Client: My target is a DUF600 family protein from Burkholderia. What is the site like?

Consultant: It combines an exposed strand edge, a neighbouring helix and nearby loops, mixing hydrophobic and charged side chains. The structures and binding effects we discuss are all computed, not measured.

Client: The target sequence is: MNDDATERVIEFAKHVIGYMQSTFPGWSEVYVRFDAPSDVQYGVRASYATAAGIELISTMQHRGLVDGVMHIGAQLRDALANDGKKFRVALFRADSRCSYRMDYEWNDHARWNITKLGGASGLPDGLEVLEPLD

My starting minibinder, the first parent, is: MIIIDVEINGKTYELIFDEDDEELGIAIGEDGEIDPNIKFRVVRDDDGNLVLEVFIDDEEDEYKQFRLDEDYNVL

Predicted structure:
Amino acid sequence: MNDDATERVIEFAKHVIGYMQSTFPGWSEVYVRFDAPSDVQYGVRASYATAAGIELISTMQHRGLVDGVMHIGAQLRDALANDGKKFRVALFRADSRCSYRMDYEWNDHARWNITKLGGASGLPDGLEVLEPLD
Amino acid sequence: MIIIDVEINGKTYELIFDEDDEELGIAIGEDGEIDPNIKFRVVRDDDGNLVLEVFIDDEEDEYKQFRLDEDYNVL
Repeated sequence: MNDDATERVIEFAKHVIGYMQSTFPGWSEVYVRFDAPSDVQYGVRASYATAAGIELISTMQHRGLVDGVMHIGAQLRDALANDGKKFRVALFRADSRCSYRMDYEWNDHARWNITKLGGASGLPDGLEVLEPLD
Repeated sequence: MIIIDVEINGKTYELIFDEDDEELGIAIGEDGEIDPNIKFRVVRDDDGNLVLEVFIDDEEDEYKQFRLDEDYNVL
């Protein structure tokens, strides 16, 4: 990972973790999914965990979180571009002890979906194949 | 009055708003009915491009952004 991409991931983590610390008391883990199905479209979904379970983060009520994720995420996507190939999904995971990871999907723009539709939990789909935060 | 045609999660919408009052925009679904779960606004990004921001207030709580041309067509 080049220096520019590393700086963008650090900025992303500072933004998300800082937002969680100031806004969601009792949070234990946060998940932010930034996707780009094309070069002119983006999406953001997010959820977080507490002792009570998993909650989706309302993007309408938390525009400050979304605005930062969008800005830094787009910069990160450009920084990681190679021969015109850019990631389709970036999944950010962090805990309240400030451990974090960023994972990228380059082909399947549907990977790691975050939803409660159809009885889904609100956790990113397919987490079990990723390295744990700690 | 501006009308933006957009596909959101596989469904087609007409997003209608007044240039003079962007807060009164409505989203019309394929059935011709207003979808109250769709909120949106049109802004300029840091590079000066028109962008459509969509907030979906349902079980997904999703944000989507679409780039527009100067005629309000989704790119």

What about F55->Y, in a binder strand where phenylalanine rests against target T59, M60 and R63?

Consultant: It is predicted to be harmless, with no gain. Tyrosine keeps those contacts, so the hydroxyl seems to add little. The parent stays.

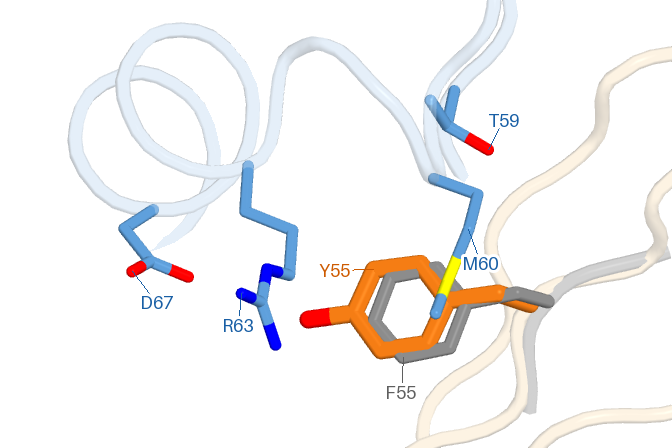
F55->Y near target T59, M60, R63 and D67, with the old side chain gray, the new one orange and target residues blue. Each close-up shows one of several predicted models, with close polar atoms joined by dashes; the text goes by what most predictions agree on, which may be fewer bonds.

Client: And K39->R? This strand lysine lies against target M60.

Consultant: Predicted binding is essentially unchanged. Arginine, also long and positive, makes the same contact. We keep lysine.

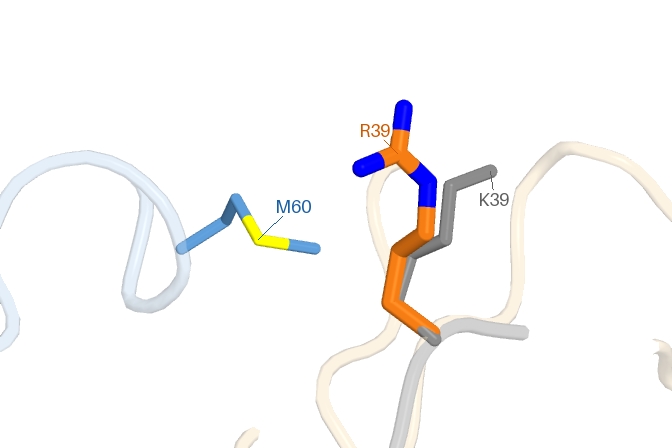
K39->R beside target M60.

Client: Strand residue E62 packs and forms a salt bridge with target R45, and its backbone hydrogen-bonds to target T59. What does E62->R do?

Consultant: That variant is a much poorer predicted binder, with no reliable placement on the target. It probably turns attraction to R45 into repulsion.

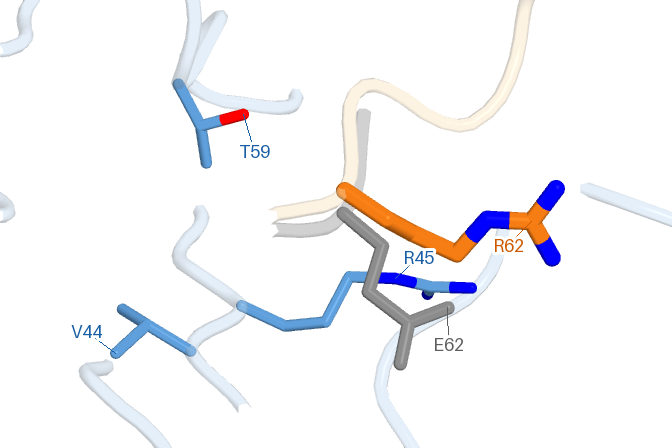
E62->R with target V44, R45 and T59.

Client: What of N9->T, in a loop that only grazes target R45?

Consultant: The swap is predicted to be neutral and is not kept. Threonine makes no lasting contact, but there was little to lose.

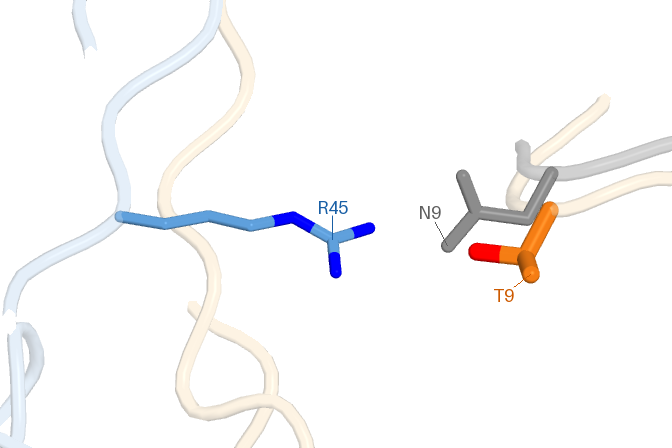
N9->T near target R45.

Client: Q65 pairs its backbone with target Y42 and packs against Y42 and M70. How does Q65->V fare?

Consultant: It is predicted to be very harmful, and no dependable complex emerges. Valine suits strands, but may be too short to replace glutamine's packing.

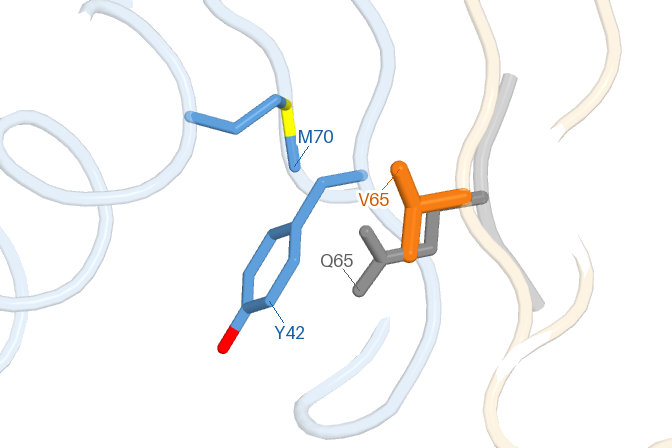
Q65->V with target Y42 and M70.

Client: Suppose we combine R41->P and R67->K. Strand residue R41 sits near the like-charged target R63, while R67 pairs its backbone with target V40 and packs against it.

Consultant: The result is a poorer predicted binder. K67 preserves both contacts, P41 has no steady one, and binder E53 gains a salt bridge to target R63. Proline may disturb its strand, but neither swap is isolated.

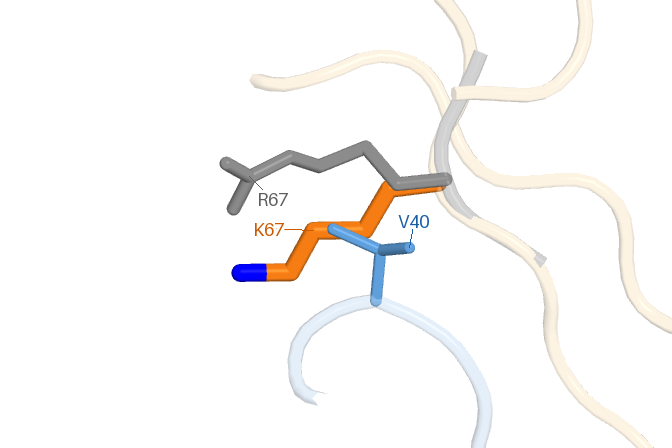
R67->K beside target V40.

Client: What about F55->Y with Y63->L? F55 touches target T59, M60 and R63. Binder Y63 pairs its backbone with target V44 and packs on V44, T59, V66 and M70.

Consultant: Together they are predicted to be very harmful, leaving the binding mode uncertain. Since F55->Y alone is harmless, suspicion falls on losing the ring at 63 in this parent.

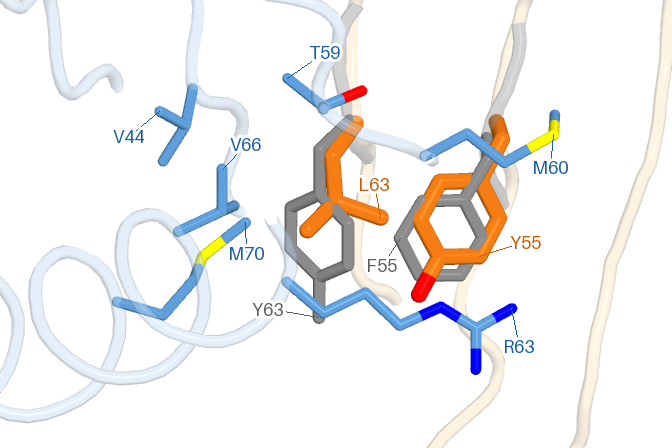
Y63->L and F55->Y with target V44, T59, M60, R63, V66 and M70.

Client: Loop residue E60 forms a salt bridge with target R45 and touches L117. What happens with E60->S?

Consultant: This is a better predicted binder and becomes the parent. Serine gives up the bridge but still touches L117. Binder D58 now reaches target L117, and E59 engages target T115 and K116, though E62 loses its bond to T59. A smaller, uncharged residue may let this acidic loop settle differently.

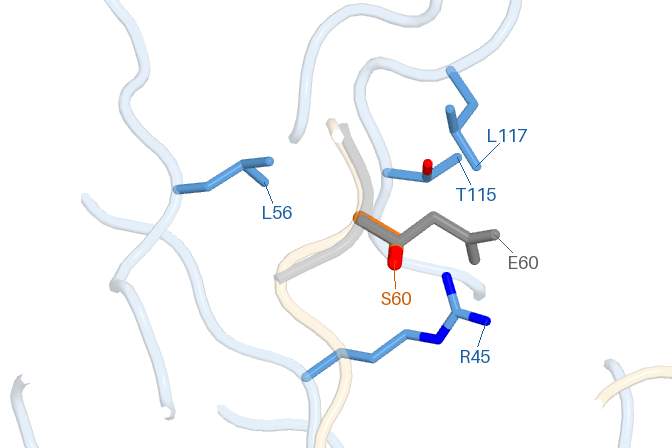
E60->S with target R45, L56, T115 and L117.

Client: On that parent, what about Y63->L alone, replacing the ring against target V44, T59, V66 and M70?

Consultant: It is a much poorer predicted binder. Leucine keeps the backbone pairing but not the packing on V44. Binder E59 and S60 lose contacts with target L117, although E53 gains a bridge to target R63. This parent seems to rely on the ring to seat it.

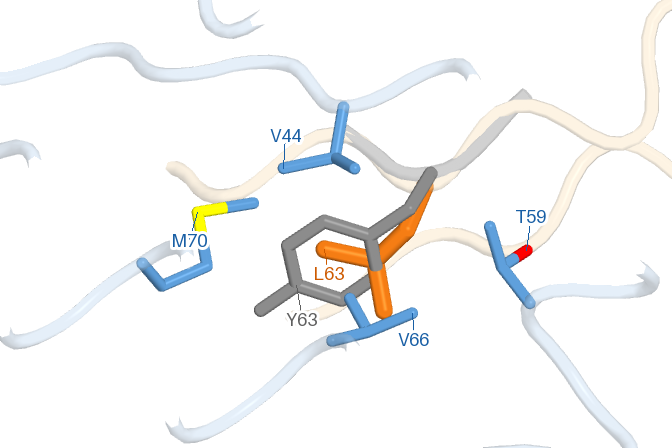
Y63->L with target V44, T59, V66 and M70.

Client: And Y63->G, at the same patch?

Consultant: It is predicted to be very harmful, with no trustworthy pose. Glycine offers no side chain for packing and probably loosens the strand.

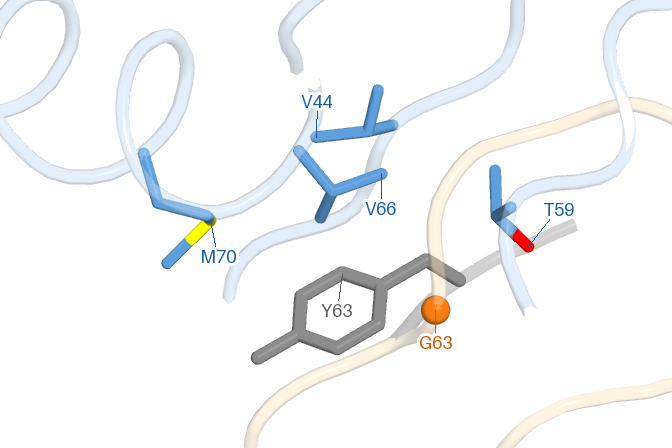
Y63->G laid onto the parent's pose, with target V44, T59, V66 and M70.

Client: How about Y63->M there?

Consultant: Methionine makes a poorer predicted binder, though the drop is smaller. It keeps the backbone pairing and touches target T59, V66 and M70, but no longer packs on V44. Binder S60 loses target L117, and D61 loses target L56. A flexible chain may only partly replace the ring here.

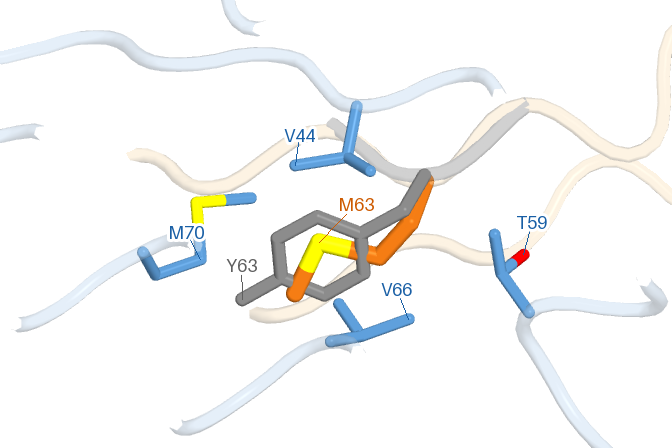
Y63->M with target V44, T59, V66 and M70.

Client: E62 still bridges to target R45, but lies near the acidic target D35. What does E62->Y do?

Consultant: The swap is predicted to be very harmful. Tyrosine hydrogen-bonds to D35 and packs on target G43, V44 and R45, while binder D58 loses target L117. The added contacts apparently cannot replace the salt bridge.

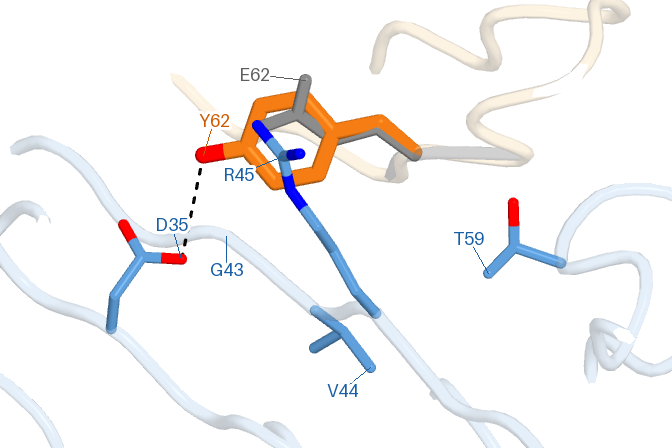
E62->Y with target D35, G43, V44, R45 and T59.

Client: What about F55->Y on this parent, where the ring again meets target T59, M60 and R63?

Consultant: It is predicted to be harmless. Those contacts persist, and binder E62 is no longer close to target D35, without evident benefit. Phenylalanine stays.

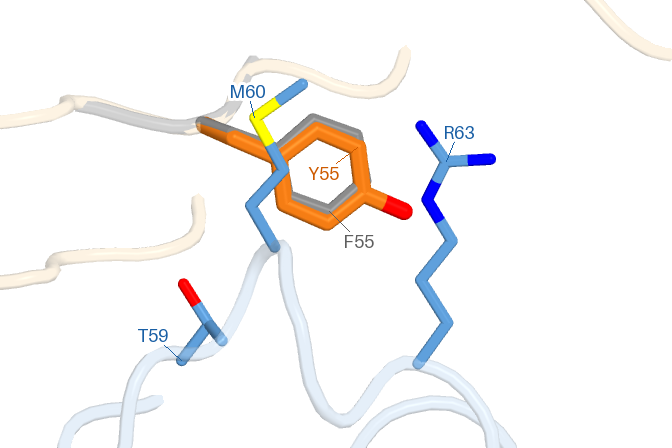
F55->Y with target T59, M60 and R63.

Client: And F55->Y together with E62->F, replacing the partner of target R45?

Consultant: That pair gives a much poorer predicted binder. Y55 keeps its contacts. F62 packs on R45 and bonds to target T59 through its backbone, but binder D61 loses its bond to T59 and D58 loses target L117. With F55->Y harmless alone, the missing salt bridge is the likely cause.

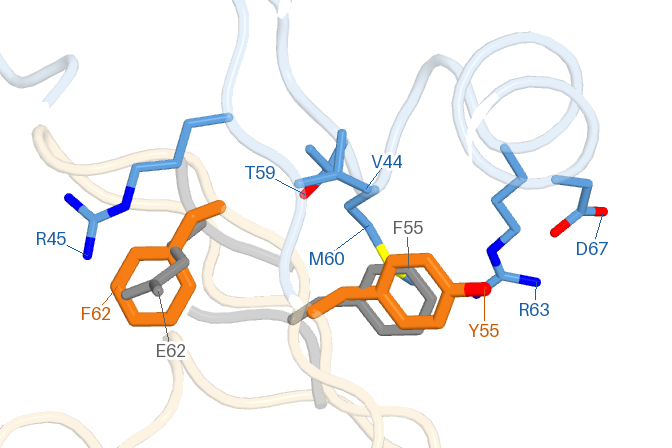
F55->Y and E62->F with target V44, R45, T59, M60, R63 and D67.

Client: Consider K39->E with D61->P. K39 touches target M60. Loop residue D61 packs on target L56 and S58, its backbone bonding to T59.

Consultant: The pair is predicted to be helpful, and both enter the parent. E39 keeps M60 and bridges to target R63. P61 loses the T59 bond but packs on target L56, I57 and S58. Binder R41 now bridges to target D67, while binder D57 and S60 hydrogen-bond to target S58 and R45, respectively. Some contacts go, including binder F55 with target T59. Better charge matching and a stiffer loop could both contribute, and the credit cannot be divided.

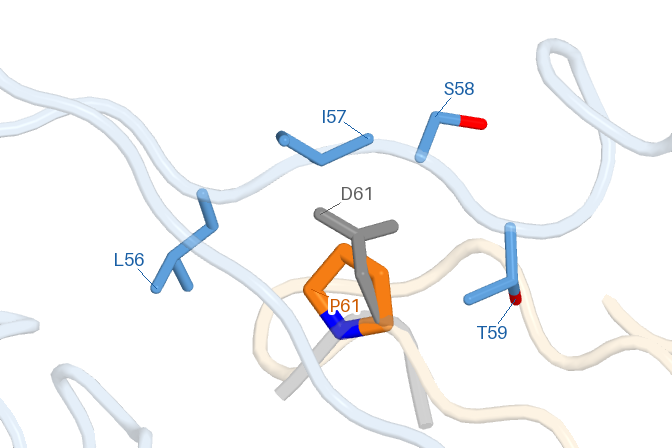
D61->P with target L56, I57, S58 and T59.

Client: What does Y63->L do here, where tyrosine still covers target V44, T59, V66 and M70?

Consultant: This time it is a better predicted binder, and becomes the parent. Leucine keeps the backbone pairing and packs on V66 and M70. Binder F55 trades target M60 for T59 and V66, and binder I56 gains a backbone bond to T59. With E39 and P61 present, the smaller residue may let the neighbouring strand move closer. The same swap can thus have opposite effects in different parents.

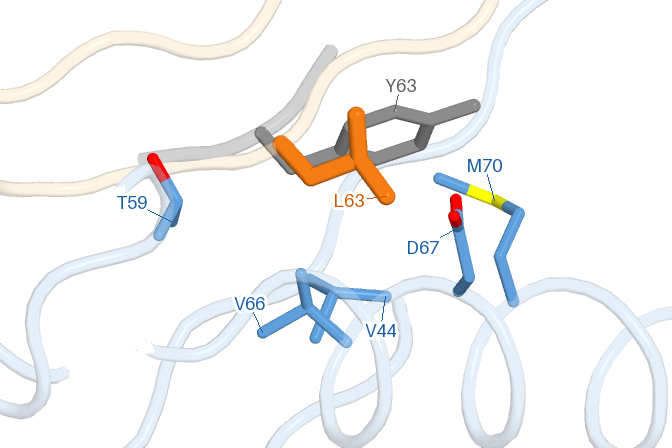
Y63->L with target V44, T59, V66, D67 and M70.

Client: What about D57->L with E62->Y? Loop residue D57 hydrogen-bonds to target S58, T59 and M60, and E62 bridges to target R45.

Consultant: The combination is predicted to be very harmful. L57 merely packs on M60. Y62 bonds to target D35 and T59 and packs along the strand, but the salt bridges of binder E39, R41 and E62 vanish, while E53 gains one. E62->Y is harmful alone in an earlier parent, so the cost of D57->L is unclear.

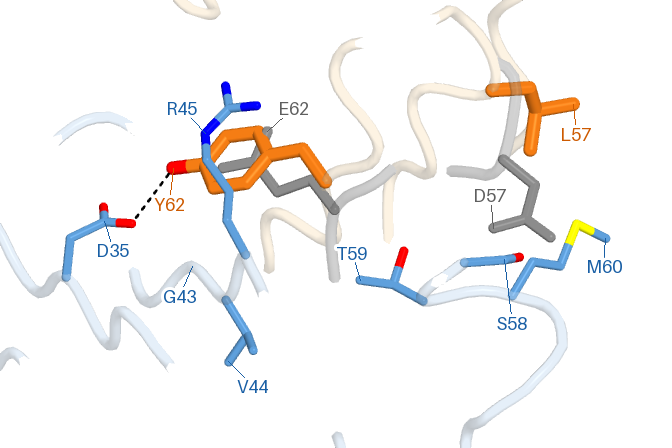
E62->Y and D57->L with target D35, G43, V44, R45, S58, T59 and M60.

Client: And D46->E, in a loop just brushing target H71 and Q75?

Consultant: It is predicted to make no real difference. Glutamate keeps the charge and stays equally peripheral, so the parent stands.

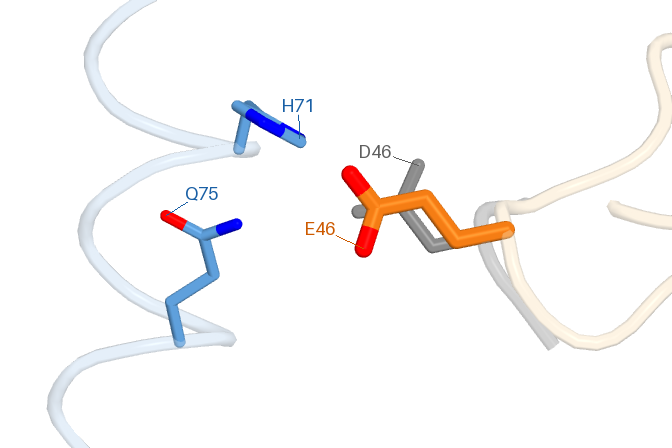
D46->E near target H71 and Q75.

Client: How does N37->F fare, in a loop at the fringe of target M60?

Consultant: It is predicted to be harmless, but is not adopted. The ring hardly reaches M60, and binder D57 loses hydrogen bonds to target T59 and M60 without apparent cost.

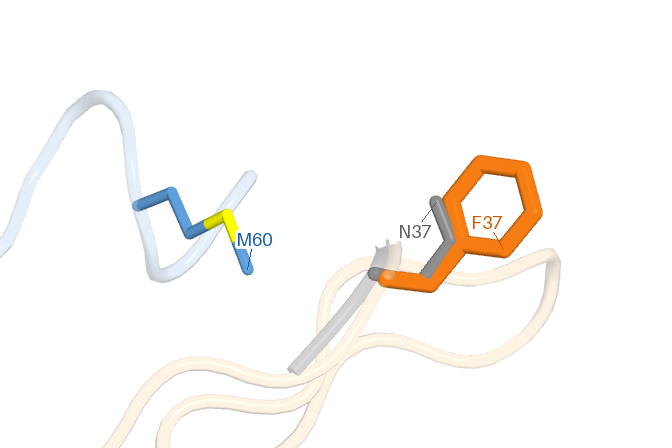
N37->F near target M60.

Client: Which design comes out best?

Consultant: The one carrying E60->S, K39->E, D61->P and Y63->L. It is a far better predicted binder than the start, with a confidently modelled interface.

Its sequence is: MIIIDVEINGKTYELIFDEDDEELGIAIGEDGEIDPNIEFRVVRDDDGNLVLEVFIDDESPELKQFRLDEDYNVL

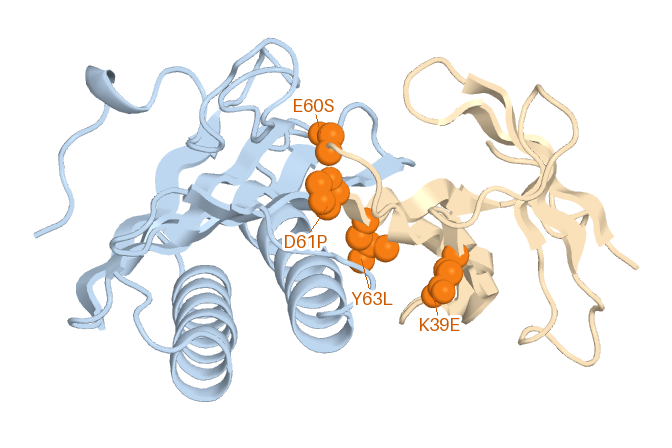
The final complex, with the target pale blue, the binder pale orange and changed side chains as orange spheres.

Client: So what does this target want?

Consultant: The predictions favor a binder strand whose positions 63, 65 and 67 pair with target V44, Y42 and V40. Glutamine suits 65, and 55 takes either aromatic ring tried. Position 63 needs hydrophobic bulk against target V66 and M70: tyrosine in the earlier parents, leucine once E39 and P61 are present.

They also favor matched charges, above all binder E62 facing target R45, along with binder E39 facing target R63 and binder R41 facing target D67. The best loop has a small polar residue at 60, proline at 61 and a hydrogen-bonding aspartate at 57.

They argue against arginine or aromatics at 62, glycine at 63, valine at 65 and, tentatively, proline at 41. The swaps at peripheral positions 9, 37 and 46 offer no predicted gain.